Mutating a nanobody against a protein phosphatase 2C domain

A lone arginine sits on a helix in a mostly helical patch of the target, a protein phosphatase 2C domain-containing protein from Pseudomonadota. Around it lies a mix of aromatic, aliphatic and polar side chains. The binder is a nanobody of 122 residues. All structures and binding outcomes here come from a model, and none has been measured.

Target sequence: MATVSNHWRVFGASVTGKAHLDKDIPCQDAHAHAVVNGVLVAIVCDGAGSARYSEHGAQFVAAHAVQALAGRLEQGATVQDLQDGALAGTLAQIRAALDDIASAANATLDDYASTVVGVVMGKDSGFFFHLGDGLGVAQLGDGGELISLPANGEYANETYFISGERWREQLRLLAIPQAVRGVVLMSDGCMPFAMSKNNASLYAPFMDAVQGYLRTVDSVESGNAALASTLADPRTHQITGDDKTLLLALRT

Starting nanobody: QVQLQESGGGLVQAGGSLRLSCAASGTIISNANTGWYRQAPGKERELVASILFNGLIYYADSVKGRFTISRDNAKNTVYLQMNSLKPEDTAVYYCAVFPLGSRRDRDSNAYWGQGTQVTVSS

Computed backbone of the complex, before any changes:
């Protein structure tokens, strides 16, 4: 079994939003990560509210994408190999597996609709991969930020999903051509807290406090619990009723 | 109209203590992210300590263990207790309040105090 090198401390939480709590609907967001020989693989998936199995779709995509990409890295794939096509090929295999699951359940792939925002990040280069309205931020060493903005269609309410027929042409990769201090991935429910106006930057009063605290915790488990408690705080309900997922990878 | 009044600054010997206060009116600090920032001459403003709306606290590495941020929601006031002061702590200290609100208004509605001078002599 390959030994996993840990150059990262990764925290994540997915919490059910007030709108879904009131209707006794489970959280439809999911997240997952792995670190393989110092390479971070992380993903946030947001299940479509209109899809009847979207929580299963989001969970399946998040878990299996990370597992499959980590496996490719363990077997010698480079970050560049993933960017050049192996990432898209892996997502195609996951989509095909979802289609098989849907058929066995007498459902369609659209019943498992989910967005994707993820990152593959090595020592000094990486990339975001993006379908839909999630958001990713790479925090650069010079204090700047590289942002993978929501990937939406022509209409304000058109959201790209991995289940879509045009998913391959809608998949956006964004290169990260340098080392980073950290990576943030989020579902759209976190943007009112975590992003400045027009998604121009991370919102420092929120993010500096959260990341600062997380650098001090004794364990990932306690950090994840604090993050979950922050996102689930009743004061957030008046800002947004959406499910909330925030993943923070801090370079150690 | 939102007003933030800082007080408690002054001249102090190295190793001494000061307590800064920021009394807010026209906004409720328990529904906001609040913090203390400082700016030394010729330097950019930096975050010293903050309290997130849910009570999570952050300290800059340069002040950790020496400074304590707190707030009193009943008095609508945030405090910074500064112990073991060093000459490098000399700066104008600003209270800032960032109401928890829509993304559209968040940055344009940040509120800053006028600042209070802290001078630490060696």
């Amino acid at each position: 079994m390959a030994t996993v090198s840990n150059h990262w401390r990764v925290f994540g939480a997915s919490v059910t939003g007030k709108a879904h709590l009131d209707k006794d609907i489970p959280c439809q967001d999911a997240h997952a990560h792995a670190v393989v020989n110092g390479v971070l693989v992380a993903i946030v998936c947001d299940g479509a509210g209109s899809a009847r199995y979207s929580e299963h779709g989001a969970q399946f995509v998040a878990a299996h994408a990370v597992q499959a990409l980590a496996g490719r890295l363990e077997q010698g794939a480079t970050v560049q190999d993933l960017q050049d096509g192996a990432l898209a090929g892996t997502l195609a295999q996951i989509r095909a597996a979802l289609d098989d699951i849907a058929s066995a359940a007498n459902a369609t792939l659209d019943d498992y609709a989910s967005t994707v925002v993820g990152v593959v990040m090595g020592k000094d280069s990486g990339f975001f991969f993006h379908l839909g309205d999630g958001l990713g931020v790479a925090q650069l060493g010079d204090g700047g930020e590289l942002i993978s903005l929501p990937a939406n269609g022509e209409y304000a309410n058109e959201t790209y999903f991995i289940s879509g027929e045009r998913w391959r042409e809608q998949l956006r990769l964004l290169a990260i051509p340098q080392a980073v201090r950290g990576v943030v991935l989020m579902s759209d429910g976190c943007m009112p807290f975590a992003m400045s106006k027009n998604n121009a930057s991370l919102y420092a009063p929120f993010m500096d406090a959260v990341q600062g605290y997380l650098r001090t915790v004794d364990s990932v488990e306690s950090g994840n619990a604090a993050l979950a408690s922050t996102l689930a705080d009743p004061r957030t309900h008046q800002i947004t009723g959406d499910d909330k997922t925030l993943l923070l990878a801090l370079r150690t | 109209q939102v007003q933030l009044q800082e007080s408690g600054g002054g001249l102090v010997q190295a190793g001494g203590s000061l307590r800064l206060s920021c009394a807010a009116s026209g906004t409720i600090i328990s529904n906001a992210n609040t913090g203390w920032y400082r700016q030394a001459p010729g330097k950019e403003r930096e975050l010293v300590a903050s309290i997130l709306f849910n009570g999570l606290i952050y300290y800059a590495d340069s002040v950790k263990g020496r400074f304590t941020i707190s707030r009193d929601n009943a008095k609508n006031t945030v405090y910074l207790q500064m112990n073991s002061l060093k000459p490098e702590d000399t700066a104008v200290y600003y209270c800032a309040v960032f109401p928890l609100g829509s993304r559209r208004d968040r940055d344009s509605n940040a509120y800053w105090g006028q600042g209070t001078q802290v001078t630490v002599s060696s």

Numbering runs sequentially along each chain and follows no antibody scheme. Each variant is made from the template, the best design so far, and compared with it. The first template is the starting nanobody, which the model cannot place on the target with confidence.

The sequence containing tryptophan in place of Phe53, in the binder's CDR2, is predicted to bind more loosely. Neither it nor the template has a reliable pose, so there are no contacts to explain the drop. The mutation is set aside.

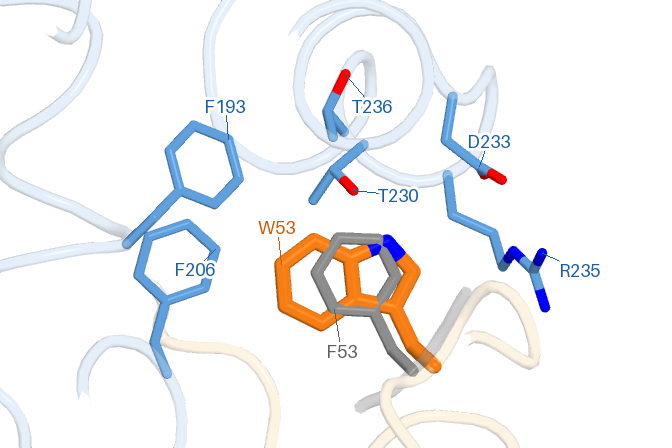
Tryptophan in place of binder Phe53, with the old side chain in gray, the new one in orange, and target Phe193, Phe206, Thr230, Asp233, Arg235 and Thr236 in blue. These views use one predicted model apiece and draw its polar contacts as dashes; the description keeps to bonds found in a majority of the models.

Next comes leucine in place of Asn33, in CDR1, and the computed verdict is strongly beneficial. A well-defined complex appears, with Leu33 resting against the target's Pro205 and Phe206. These nonpolar rings offer little to an asparagine amide, so a hydrocarbon side chain plausibly suits them better. This variant becomes the template.

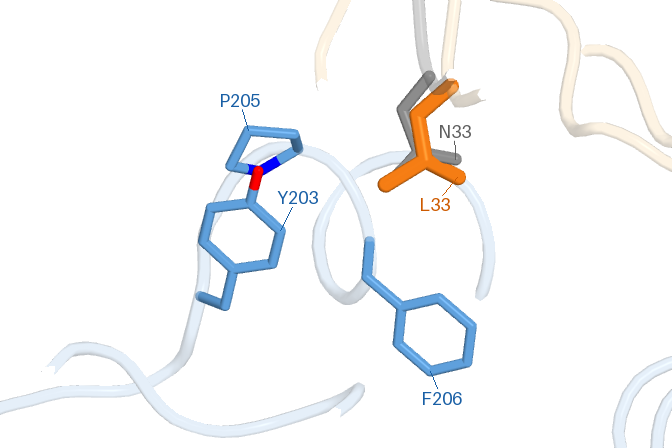
Leucine in place of binder Asn33, shown with target Tyr203, Pro205 and Phe206.

Compared with the template, the binder carrying proline in place of Asn31 in CDR1 and tryptophan in place of Phe98 in CDR3 shows a predicted loss of affinity. Pro31 only grazes the target's Arg235, as the asparagine does. Trp98 keeps the phenylalanine's packing against target Tyr203 and Pro205 and adds a hydrogen bond to Tyr203. The contacts do not account for the loss, which this variant cannot assign to either mutation. Neither is kept.

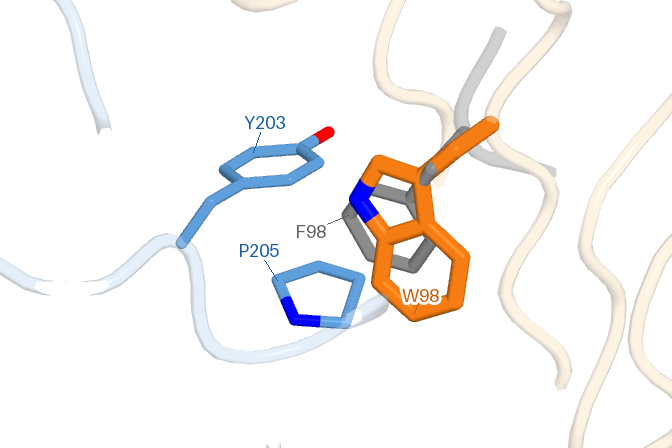
Tryptophan in place of binder Phe98, shown with target Tyr203 and Pro205.

With valine in place of Leu56 in CDR2 and lysine in place of Arg106 in CDR3, the nanobody is expected to bind much more loosely. Val56 still lies against the target's Tyr213. Arg106 in the template hydrogen-bonds to the backbone of target Pro192 and Met195 and packs against Phe193 and Tyr203, whereas Lys106 finds no lasting partner. Binder Leu100 picks up a contact with target Phe193. The lost arginine contacts are the most visible change, but the shorter side chain at 56 could also be responsible. The template stands.

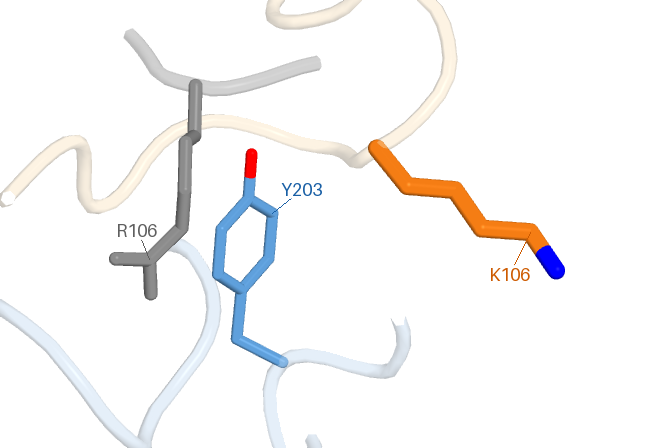
Lysine in place of binder Arg106 near target Tyr203, with the old binder laid onto the new pose.

Tryptophan in place of Phe98, now on its own, receives a strongly detrimental verdict from the model. The indole lies against the target's Tyr203 and Pro205 just as the phenyl ring does, this time without a hydrogen bond. The larger ring may fit poorly here, though the contacts do not show why. It could account for the earlier loss alongside Pro31, and Phe98 stays.

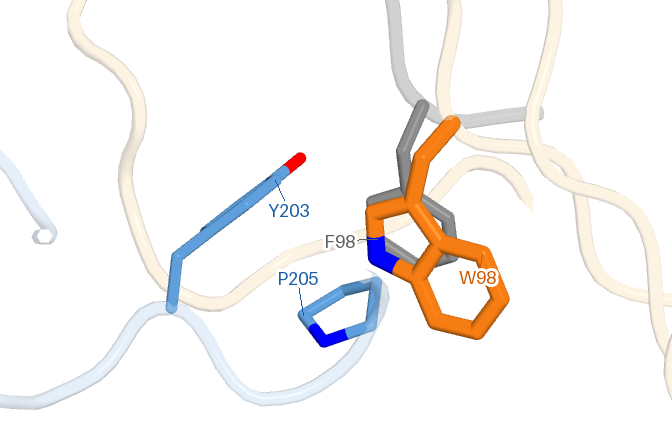
Tryptophan as the sole mutation in place of binder Phe98, beside target Tyr203 and Pro205.

Relative to the template, the binder carrying glutamine in place of Phe53 shows a large loss of predicted affinity. Phe53 nestles among the target's Thr230, Asp233, Arg235 and Thr236, and its backbone hydrogen-bonds to Arg235. With glutamine, the model no longer settles on a pose. Although these target residues are polar, their carbon atoms can pack against a broad ring, which a flexible amide probably cannot replace. The mutation is dropped.

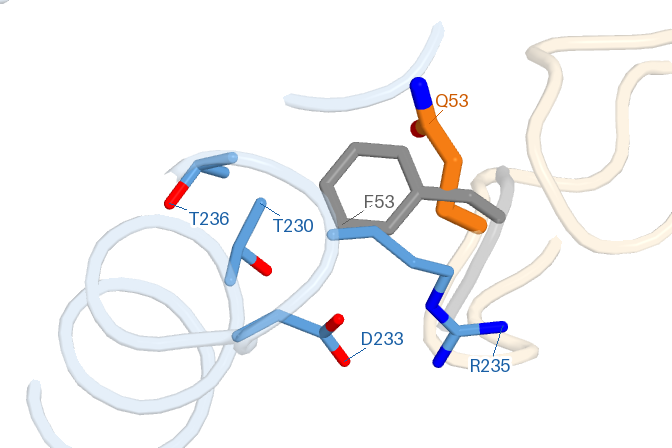
Glutamine in place of binder Phe53, with the variant laid onto the earlier design's pose beside target Thr230, Asp233, Arg235 and Thr236.

The sequence containing isoleucine in place of Ser30 in CDR1 and lysine in place of Arg104 in CDR3 is predicted to bind about as tightly as the template. Position 30 hydrogen-bonds to the target's Arg235 through its backbone, so the bond survives the new side chain. Lys104, like the arginine, only brushes target Lys197, and binder Leu100 again picks up target Phe193. Neither mutated side chain seems to do much at the interface, and the template is unchanged.

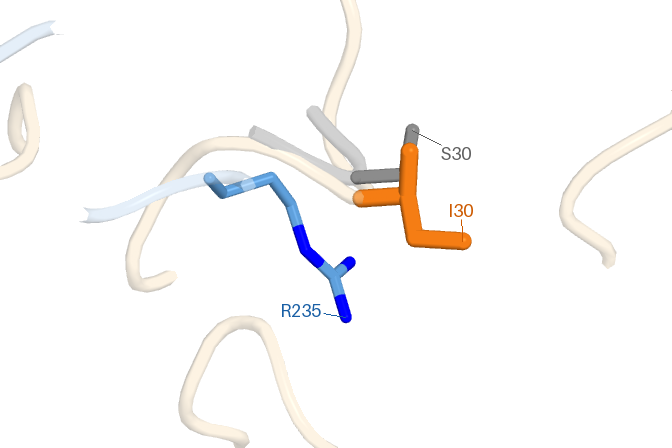
Isoleucine in place of binder Ser30, shown with target Arg235.

For glycine in place of Leu33 together with histidine in place of Leu100 in CDR3, the computed verdict is strongly detrimental. In the template, Leu33 covers the target's Pro205 and Phe206, and Leu100 sits against its Ile239. The variant has no dependable pose. One mutation removes a hydrophobic side chain and the other makes one polar, so either or both could undo the complex. Both leucines stay.

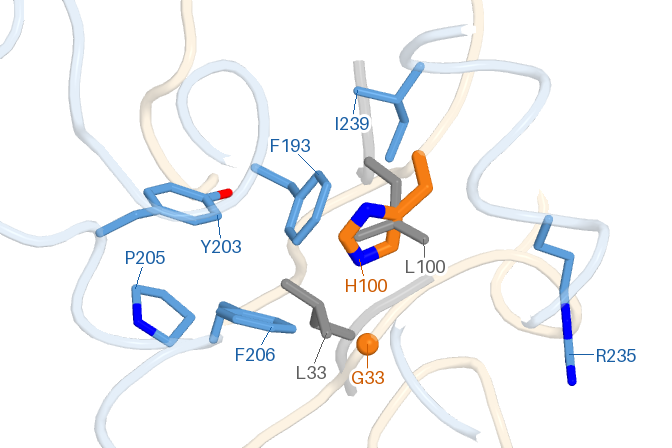
Histidine in place of binder Leu100 and glycine in place of binder Leu33, shown with target Phe193, Pro205, Phe206 and Ile239.

Against the template, the binder carrying serine in place of Arg106 shows essentially no change in modelled affinity. The arginine's hydrogen bonds to the target backbone and its packing on Phe193 and Tyr203 all disappear, leaving a faint contact between Ser106 and target Lys197. Binder Leu52 also loses its packing on target Ala209. Arg106 thus appears dispensable despite its contacts. That shifts suspicion for the earlier paired loss toward Val56, although lysine at 106 might carry a penalty that serine does not. The template keeps its arginine.

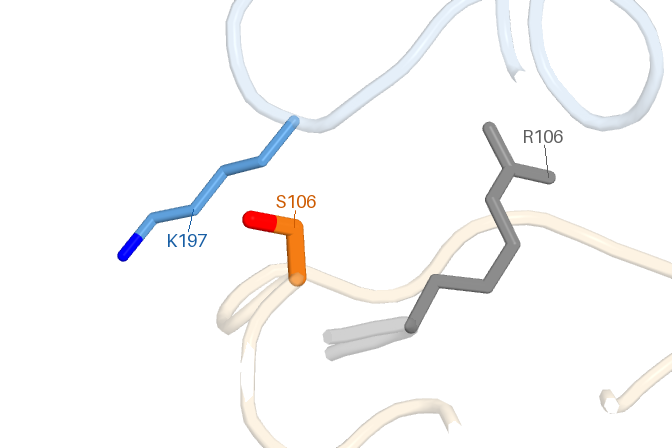
Serine in place of binder Arg106 near target Lys197, with the old binder laid onto the new pose.

The sequence containing tryptophan in place of Phe53, this time with Leu33 present, is predicted to bind more tightly. Trp53 retains the phenylalanine's contacts, extends to the target's Phe193 and Phe206, and hydrogen-bonds to the backbone of Thr230. Binder Asn54 gains a hydrogen bond to target Ser229 and packs on Asp233, and binder Leu100 reaches Phe193, while Leu33 gives up Phe206. The larger ring seems to fill the pocket more completely. Since the same mutation fares worse in the starting nanobody, its benefit probably depends on a pose already being established. This variant becomes the template.

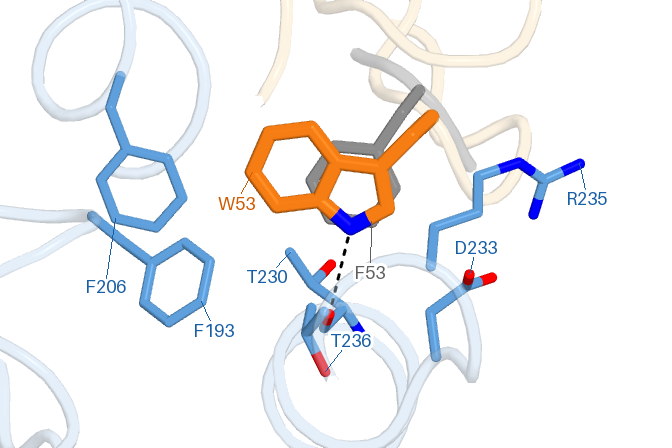
Tryptophan in place of binder Phe53, among target Phe193, Phe206, Thr230, Asp233, Arg235 and Thr236.

Glycine in place of Leu52, in CDR2, draws a strongly detrimental verdict in the prediction. Leu52 makes only light contact with the target's Phe206, Ala209, Val210 and Thr230, yet without it the model loses confidence in the pose. Glycine may leave a gap over this largely nonpolar surface, or loosen the loop that presents the neighboring Trp53. Leu52 stays.

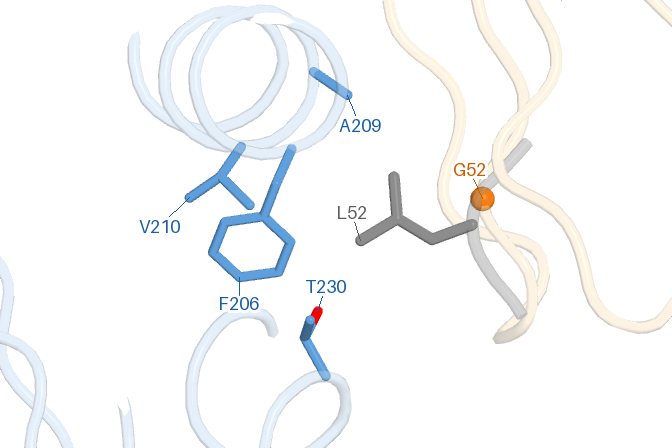
Glycine in place of binder Leu52, shown with target Phe206, Ala209, Val210 and Thr230.

Compared with the template, the binder carrying phenylalanine in place of Leu56 shows a large predicted loss of affinity. Both side chains pack against the target's Tyr213 and Ala226, so the contacts give no explanation. Taken with the valine variant, where the evidence is indirect, this suggests that leucine's size and shape matter here as well as its hydrophobicity. The mutation is not kept.

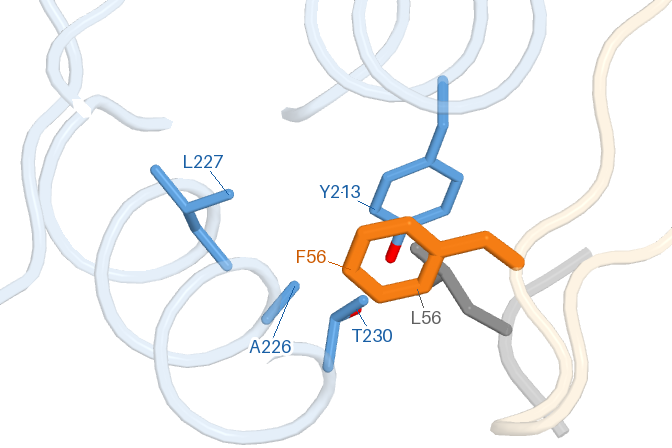
Phenylalanine in place of binder Leu56, shown with target Tyr213, Ala226, Leu227 and Thr230.

The sequence containing leucine in place of Gly101, in CDR3, is expected to bind more tightly. Leucine, like glycine, only skims the target's Ile239, and binder Arg103 loses a hydrogen bond to the backbone of target Met191. The gain is therefore not evident from the contacts, though replacing glycine may usefully restrict the loop's motion. This variant becomes the template.

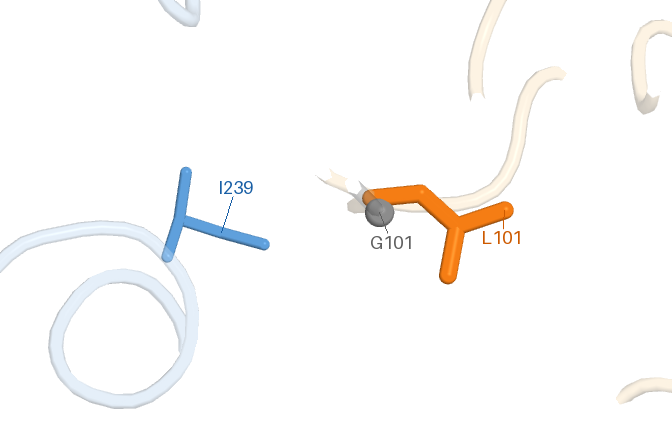
Leucine in place of binder Gly101, shown with target Ile239.

For glutamine in place of Arg104 with glutamate in place of Ala110, both in CDR3, the computed verdict is beneficial. Neither original residue holds a steady contact in the template. Gln104 now grazes the target's Lys197, while Glu110 packs against its Tyr203 and hydrogen-bonds to it. A carboxylate is a good partner for a tyrosine hydroxyl, and removing a positive charge near Lys197 may also help, but the two effects cannot be separated. Both mutations are carried forward.

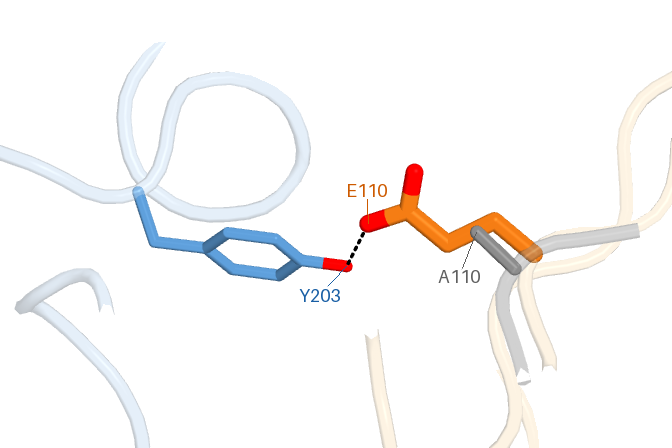
Glutamate in place of binder Ala110, shown with target Tyr203.

This last template is the best design of the run. It carries Leu33, Trp53, Leu101, Gln104 and Glu110, has a confidently modelled interface, and is predicted to bind far better than the starting nanobody.

Final nanobody: QVQLQESGGGLVQAGGSLRLSCAASGTIISNALTGWYRQAPGKERELVASILWNGLIYYADSVKGRFTISRDNAKNTVYLQMNSLKPEDTAVYYCAVFPLLSRQDRDSNEYWGQGTQVTVSS

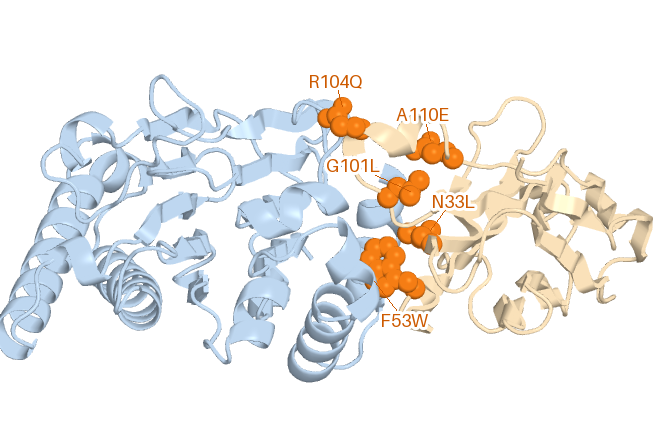
The whole final complex, with the target in pale blue, the binder in pale orange and the side chains that differ from the start as orange spheres.

For this target, the predictions favor a large aromatic side chain at binder position 53, preferably tryptophan once the pose is established, in the pocket formed by target Phe193, Phe206, Thr230, Asp233, Arg235 and Thr236. They favor leucine at 52 against target Phe206, leucine at 56 against Tyr213, and phenylalanine at 98 against Pro205. Leucine at 33 first brings a confident pose, although it is not among the final contacts. Leucine is also preferred to glycine at 101, and Leu100 covers target Phe193 and Ile239, though it is never tested alone.

Polar contacts surround this core. Binder Ser30 and Asn31 hydrogen-bond to target Arg235, Asn54 to Ser229 and Thr230, and Arg103 to Asn199 and the backbone of Ser196. Glutamate at 110, facing target Tyr203, is favored together with glutamine at 104, while positions 30 and 106 tolerate at least some substitution.

The predictions argue against glycine at 52, glutamine at 53, the bulkier rings tried at 56 and 98, and the pairings of Gly33 with His100 and Val56 with Lys106. Above all, they favor hydrophobic side chains sized to each spot, since extra hydrogen bonds alone do not reliably raise the computed affinity.